# Shaping a nanobody to an Lrp/AsnC regulator

A proline sits in a loop just beyond one of the target's helices, offering a rigid ring for aromatic side chains to lean on. The target is an Lrp/AsnC family transcriptional regulator from the DPANN group, possibly a single domain of it.

Target sequence: MLLNKSAMVMCGCITMKAYVQVSLDSAREKEVLEKLQSLPEVIDVHILFGEWDMIAKIDLPNPEELGSFVIDKIRSLPGVKLTSTMVIAK

Starting nanobody: QVQLVESGGGLVQAGGSLRLSCAASGFTSDDKKMHWYRQAPGKEREWVAAIYWSSGTTHYADSVKGRFTISRDNAKNTVYLQMNSLKPEDTAVYYCNVRLIGDDPYSPDYWGQGTQVTVSS

Predicted starting complex, target first:
């Protein structure tokens, strides 16, 4: 593993942030908010007005894990209808 | 410059309690999410609890809900994990982790070295 002794804790791996917009098929914003906030990879969540119901900021070790995380952990939540993922350029 | 130092681990009988501390230094922002993870021998690292620093909002893995409490002390820049009703399956090295929430699209993933908790039956 890349982690070393406690007194010499360094930055771990560089991780990347992305946004995921979420639409719901029912009025379950509070439930979905709490579940998203509980995911360790989710670092911020807001409820929105407009075409999308929520936006989550996620923090992942690499782009390859982004697709599987969205499918397995976000799209799978009860009440989630659609998601749209945006990788941050700058 | 940035450091996370865990402490408070040890040997305890089943049913007992321990309080872990994670002292954080070198962070310049309150805009962070702090976690406890644990890793038992031969198992993958498992998320335990999280606290959003600014709001104080907390979340727990199902396996520890009702037994563990994460909290923070702003003045000491320290996160705690109060572990009650400990079970042998709670035996693990416990790690502190910080994720920055800010606007940078890439950021370091900060980890402490861990503190051992051993729960004997």
């Amino acid at each position: 593993m890349l982690l070393n002794k406690s007194a010499m804790v360094m930055c771990g791996c560089i991780t990347m942030k992305a946004y995921v917009q979420v639409s719901l098929d029912s009025a379950r914003e509070k439930e979905v908010l709490e579940k998203l906030q509980s995911l360790p990879e989710v670092i911020d969540v807001h409820i929105l007005f407009g075409e999308w119901d929520m936006i989550a900021k996620i923090d992942l070790p690499n782009p390859e894990e982004l697709g599987s995380f969205v499918i397995d952990k976000i799209r799978s939540l009860p009440g989630v209808k659609l998601t749209s993922t945006m990788v941050i350029a700058k | 410059q940035v450091q996370l130092v865990e402490s408070g681990g040890g040997l305890v009988q089943a049913g007992g309690s321990l309080r872990l501390s994670c002292a954080a230094s070198g962070f310049t922002s309150d805009d962070k999410k702090m976690h406890w993870y644990r890793q038992a021998p031969g198992k993958e690292r498992e998320w335990v609890a999280a606290i959003y620093w600014s709001s104080g909002t907390t979340h727990y893995a199902d396996s520890v809900k009702g037994r563990f409490t994460i909290s923070r002390d702003n003045a000491k820049n320290t996160v705690y994990l109060q572990m009650n009703s400990l079970k042998p399956e709670d035996t693990a090295v416990y790690y502190c982790n910080v994720r920055l929430i800010g606007d940078d699209p890439y950021s370091p993933d900060y980890w402490g070295q861990g503190t051992q908790v051993t729960v004997s039956s």

All structures and outcomes here are computed, and none is measured in a lab. Numbering runs sequentially along each chain, without an antibody scheme.

Initially, the nanobody's H35 and W47 rest on that proline, P40, while CDR3 follows the target's stretch from C11 to K17. Each variant is compared with the parent sequence, the best design up to that point.

## Y110L

Problem: Predict the direction in which Y110L shifts affinity.

Solution: Upward; predicted affinity rises. Neither side chain at this CDR3 position touches the target steadily. Elsewhere, binder R99 gains packing against target I43 and binder P108 loses it against I14, so the benefit may be indirect. Y110L joins the parent sequence.

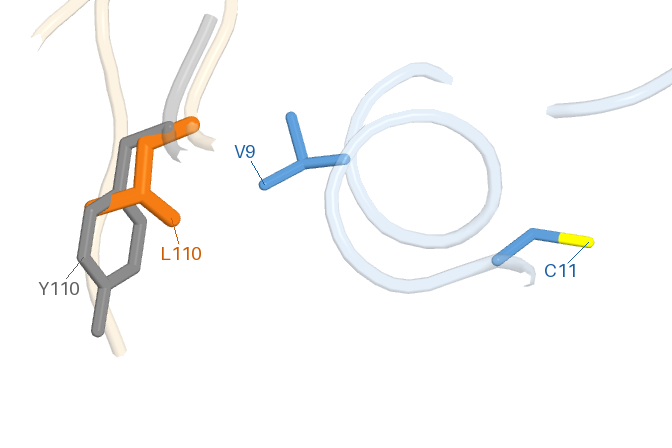
Y110L near target V9 and C11, with the old side chain gray, the new one orange and target residues blue. These views use one predicted model apiece and draw its polar contacts as dashes; the text goes by what most predictions agree on, which may be fewer bonds.

## H35Y and P105R

Problem: Is it true that H35Y with P105R would leave binding unaffected?

Solution: No, predicted binding rises. In CDR1, tyrosine keeps histidine's packing on target P40 and adds a hydrogen bond to its backbone. In CDR3, arginine retains proline's backbone pairing with target K17 and its packing on I88. It also packs against A89 and hydrogen-bonds to the backbone of I88, A89 and K90.

Binder D103 gains a hydrogen bond to target Y19 and a salt bridge to K57, while binder I101 and D104 lose backbone bonds to K57 and K17, respectively. Longer side chains reaching backbone partners plausibly help, though neither substitution can be credited alone. Both are carried forward.

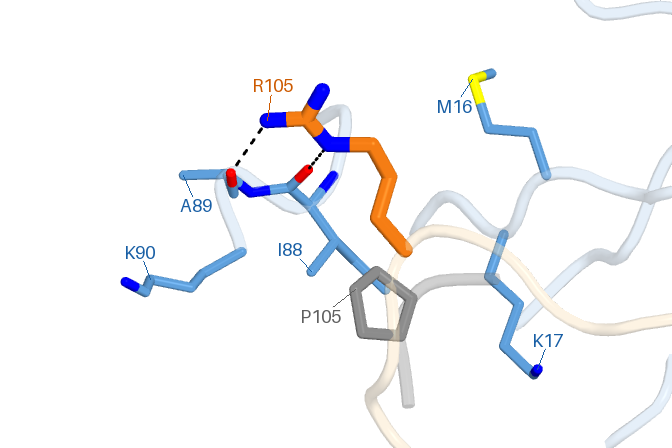
P105R beside target K17, I88, A89 and K90.

## D104S and S107I

Problem: Rate D104S with S107I as positive, negative or null for affinity.

Solution: Strongly negative, by prediction, with no reliable binding pose. In the parent's CDR3, D104 only grazes target K17 and I88, whereas S107 hydrogen-bonds to T15 and K17. Isoleucine lacks serine's hydroxyl, which may matter, but either substitution could be responsible.

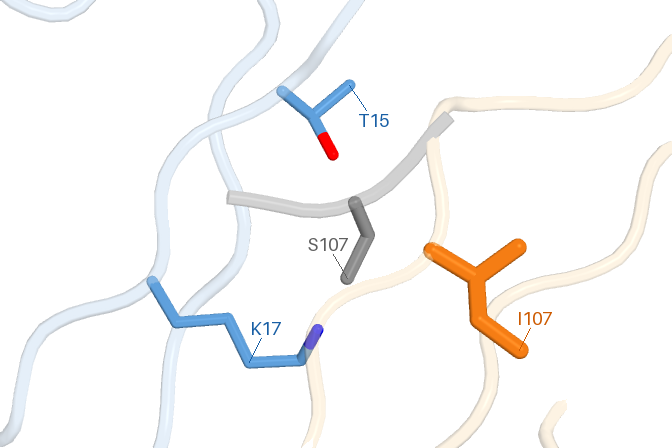
S107I overlaid on the parent pose near target T15 and K17.

## G102L

Problem: Which way does G102L shift affinity?

Solution: Sharply downward in the prediction, which leaves the nanobody's placement uncertain. The parent's CDR3 glycine bonds to target K57 through its backbone. Leucine may be too greasy for these charged surroundings, or may disturb the loop.

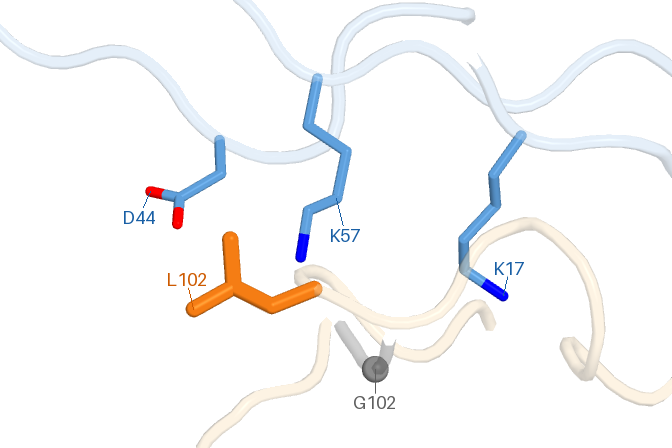
G102L overlaid on the parent pose near target K17, D44 and K57.

## Y106K

Problem: Would Y106K leave binding unaffected?

Solution: No, predicted binding drops steeply, and no dependable complex emerges. This CDR3 tyrosine lies against target I14 and M16. A flexible, charged lysine probably covers those hydrophobic side chains poorly.

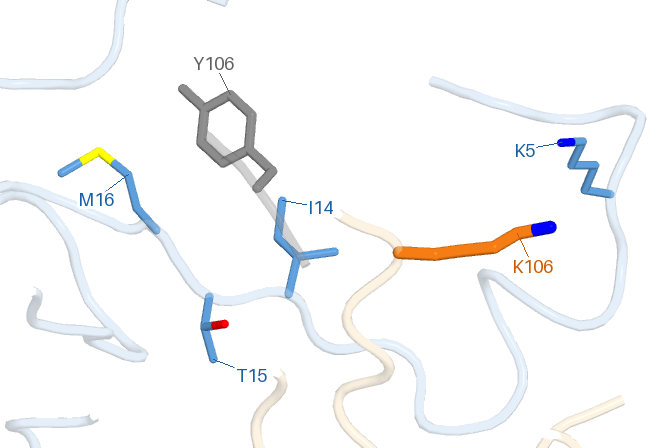
Y106K overlaid on the parent pose near target I14 and M16.

## G102A and S107L

Problem: Rate G102A with S107L for affinity.

Solution: Strongly negative, with no settled pose predicted. Alanine adds a methyl where the binder's backbone meets target K57, and leucine removes the hydroxyl beside T15 and K17. Losing that polar group is again a suspect, but is not isolated.

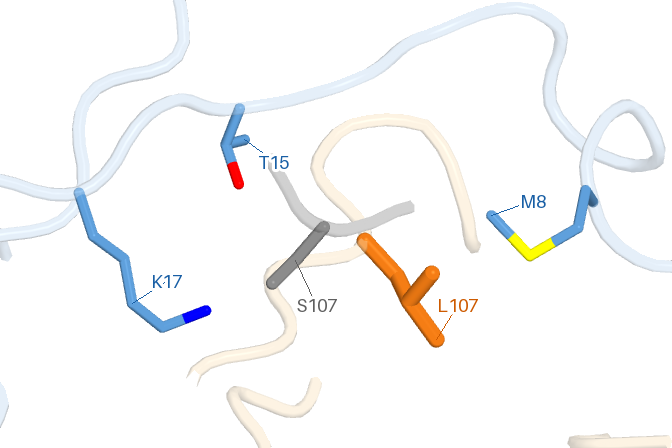
S107L overlaid on the parent pose near target T15 and K17.

## Y35L and D109K

Problem: Predict how Y35L with D109K shifts affinity.

Solution: Far downward; the modelled complex becomes unreliable. Leucine cannot supply tyrosine's hydrogen bond to target P40. Lysine reverses the charge of CDR3's D109, which pairs backbones with target C13 and nestles against C13, I14 and T15. Either change could hurt.

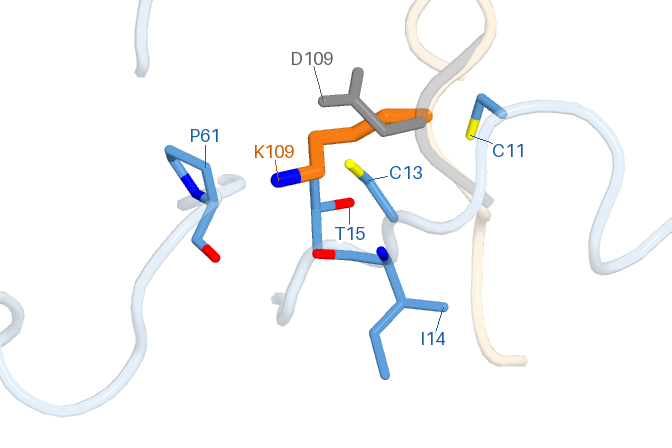
D109K overlaid on the parent pose near target C13, I14 and T15.

## D109T

Problem: Is binding indifferent to D109T?

Solution: No, predicted binding falls greatly. Threonine keeps the backbone bond to target C13 but loses aspartate's packing along C13 to T15. The pose shifts, and binder R105 stops packing on A89. The backbone bond alone appears insufficient.

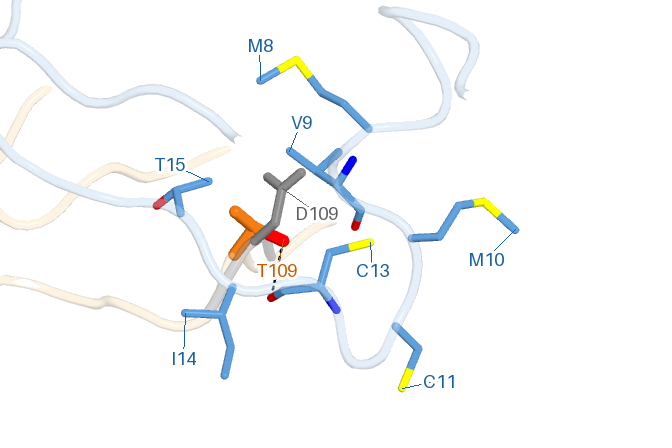
D109T beside target C13, I14 and T15.

## D109Y

Problem: Is D109Y positive, negative or null for affinity?

Solution: Heavily negative by prediction, without a trustworthy pose. A large ring replaces the short acid against target C13 to T15. Since compact threonine also fares poorly, aspartate's particular shape or charge probably matters beyond size.

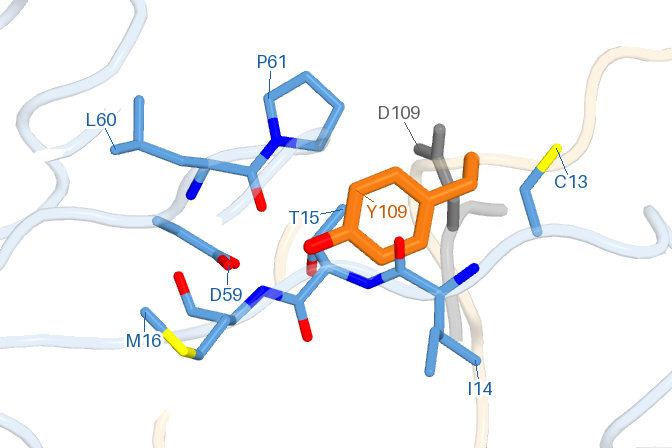
D109Y overlaid on the parent pose near target C13, T15 and P61.

## H59S and D109Y

Problem: In which direction does H59S with D109Y move affinity?

Solution: Steeply downward, with no clear pose predicted. Serine removes the CDR2 ring that rests on target Q37 and S38. D109Y already causes a large predicted loss alone, so the effect of H59S stays unknown.

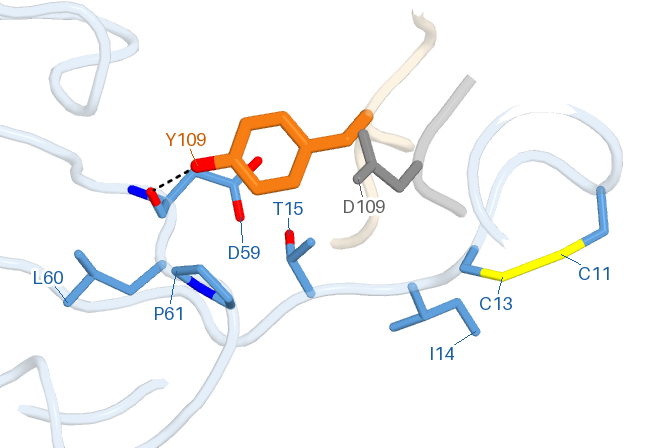
D109Y near target C13, I14, T15 and P61.

## I101E and G102Q

Problem: Would I101E with G102Q leave binding unaffected?

Solution: Yes, predicted binding is essentially unchanged. Glutamate gives up isoleucine's packing on target I43 and D44 and brings a like charge near D44, but its backbone bonds to K57. At binder position 102, the backbone bond moves from K57 to K17.

Binder K33, D103 and R105 gain packing on target I43, Y19 and V87, respectively, perhaps offsetting the losses. Glycine is therefore replaceable in this pairing, though the parent sequence stays as it is.

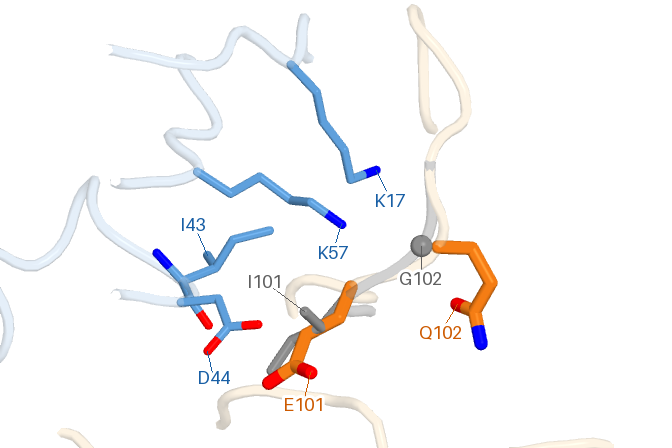
I101E and G102Q among target K17, I43, D44 and K57.

## D104F

Problem: Rate the effect of D104F on affinity.

Solution: Strongly negative in the prediction, which finds no firm placement. The parent's aspartate merely brushes target K17 and I88, so direct contacts do not explain the loss.

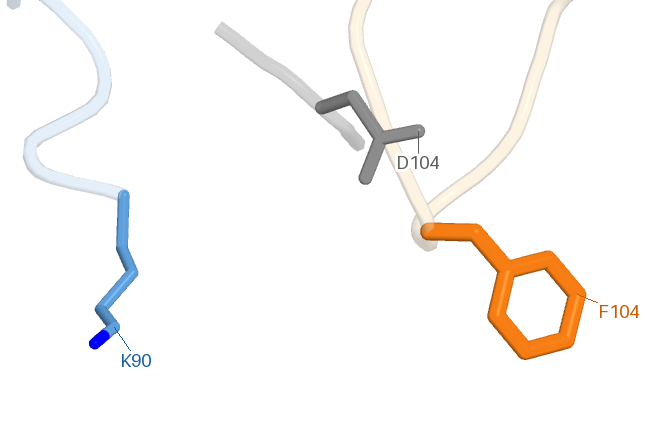
D104F overlaid on the parent pose near target K90.

## D109R

Problem: Predict which way D109R shifts affinity.

Solution: Far downward, with the modelled pose in doubt. Arginine puts a long, positive side chain against target C13 to T15, where the predictions again seem to prefer a short acid.

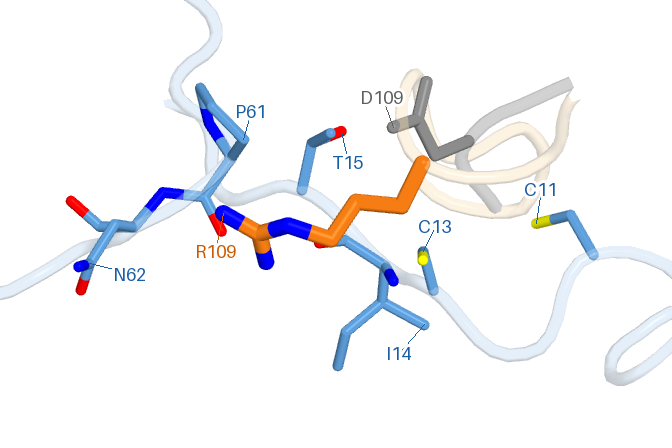
D109R overlaid on the parent pose near target C13, T15 and P61.

## Y35W and R99K

Problem: Is it true that Y35W with R99K leaves binding unaffected?

Solution: No, predicted binding drops sharply, and no convincing pose remains. Tryptophan lacks tyrosine's hydroxyl for bonding to target P40. Lysine preserves the charge of CDR3's R99 but loses its flat guanidinium, perhaps fitting less well against target I43 and D59. Their effects cannot be separated.

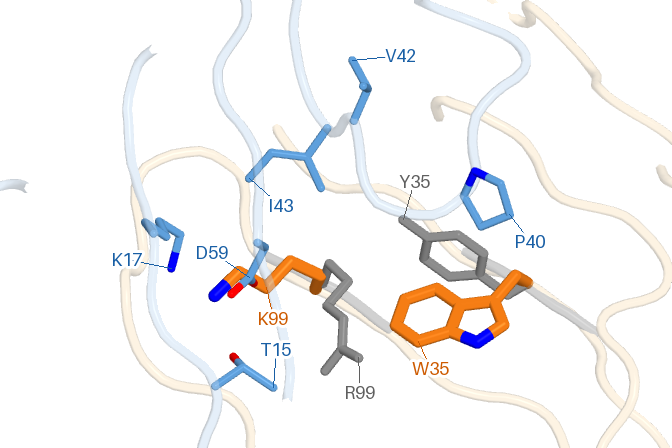
R99K and Y35W overlaid on the parent pose near target P40, I43 and D59.

## K33W

Problem: Rate K33W as positive, negative or null.

Solution: Strongly negative, with no credible complex predicted. This CDR1 lysine hydrogen-bonds to the backbone of target Q37, L39 and V42. Its ammonium group suits the carbonyls at the helix's end, a role tryptophan is unlikely to fill.

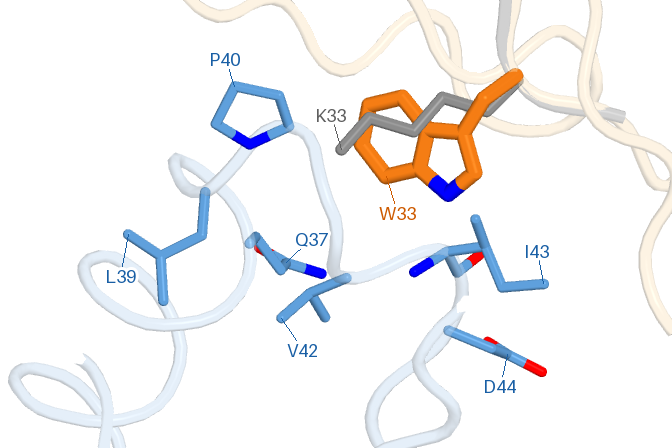
K33W overlaid on the parent pose near target Q37, L39 and V42.

## D104E

Problem: Which way does D104E move affinity?

Solution: Sharply downward; the predicted placement becomes unclear. Glutamate keeps the charge and adds just one methylene. Aspartate's glancing contacts with target K17 and I88 offer no explanation, though it may help shape CDR3.

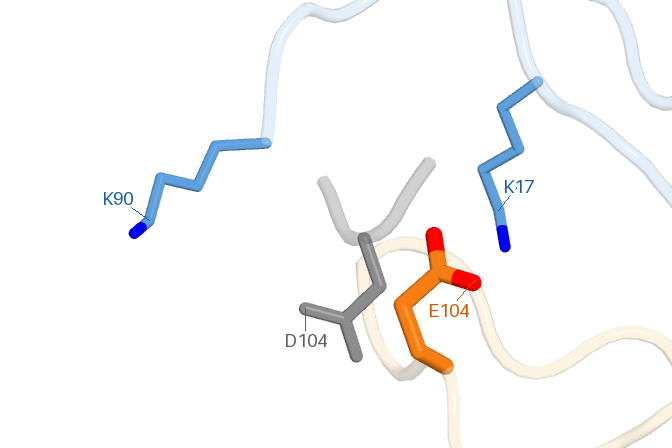
D104E overlaid on the parent pose near target K17 and K90.

## R99S and S107N

Problem: Would R99S with S107N leave binding unaffected?

Solution: No, predicted binding falls far, without a well-defined pose. Serine at 99 is probably too short to reach target I43 and D59. Asparagine at 107 remains polar but may not reproduce serine's bonding beside T15 and K17. Either could be responsible.

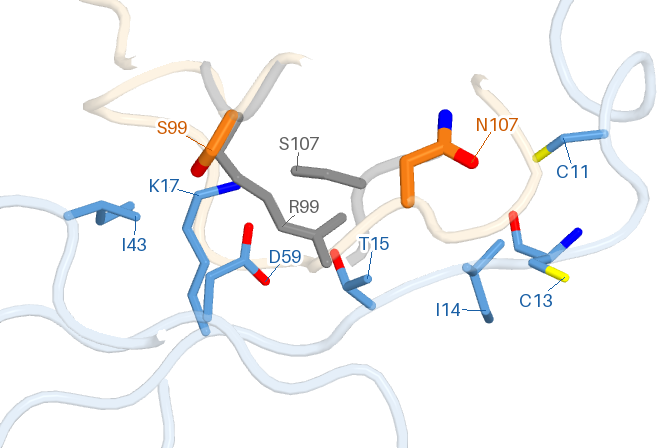
S107N and R99S overlaid on the parent pose near target T15, K17, I43 and D59.

## What the target wants

The best design carries H35Y, P105R and Y110L. Its predicted binding is far better than the starting nanobody's, and its modelled interface is moderately confident.

Final sequence: QVQLVESGGGLVQAGGSLRLSCAASGFTSDDKKMYWYRQAPGKEREWVAAIYWSSGTTHYADSVKGRFTISRDNAKNTVYLQMNSLKPEDTAVYYCNVRLIGDDRYSPDLWGQGTQVTVSS

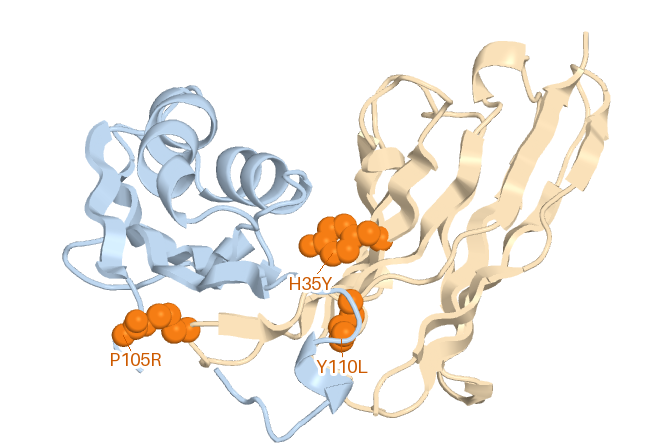
The final complex, with the target pale blue, the binder pale orange and substituted side chains as orange spheres.

Around target Q37 to I43, the predictions favor a lysine at binder position 33 to engage the backbone, with aromatic Y35, W47, Y52 and H59 covering the surface. Along target C13 to K17, they favor CDR3 backbone pairing, an aromatic Y106 against I14 and M16, and aspartate at 109. Binder R105 reaches target I88 to K90, D103 meets Y19 and K57, and leucine is preferred to tyrosine at 110.

Small, polar S107 and long R99 look worth keeping, although they change only alongside other substitutions. The predictions argue against tryptophan at 33, leucine at 102 and lysine at 106, and against replacing D109 or D104, even though D104 hardly meets the target.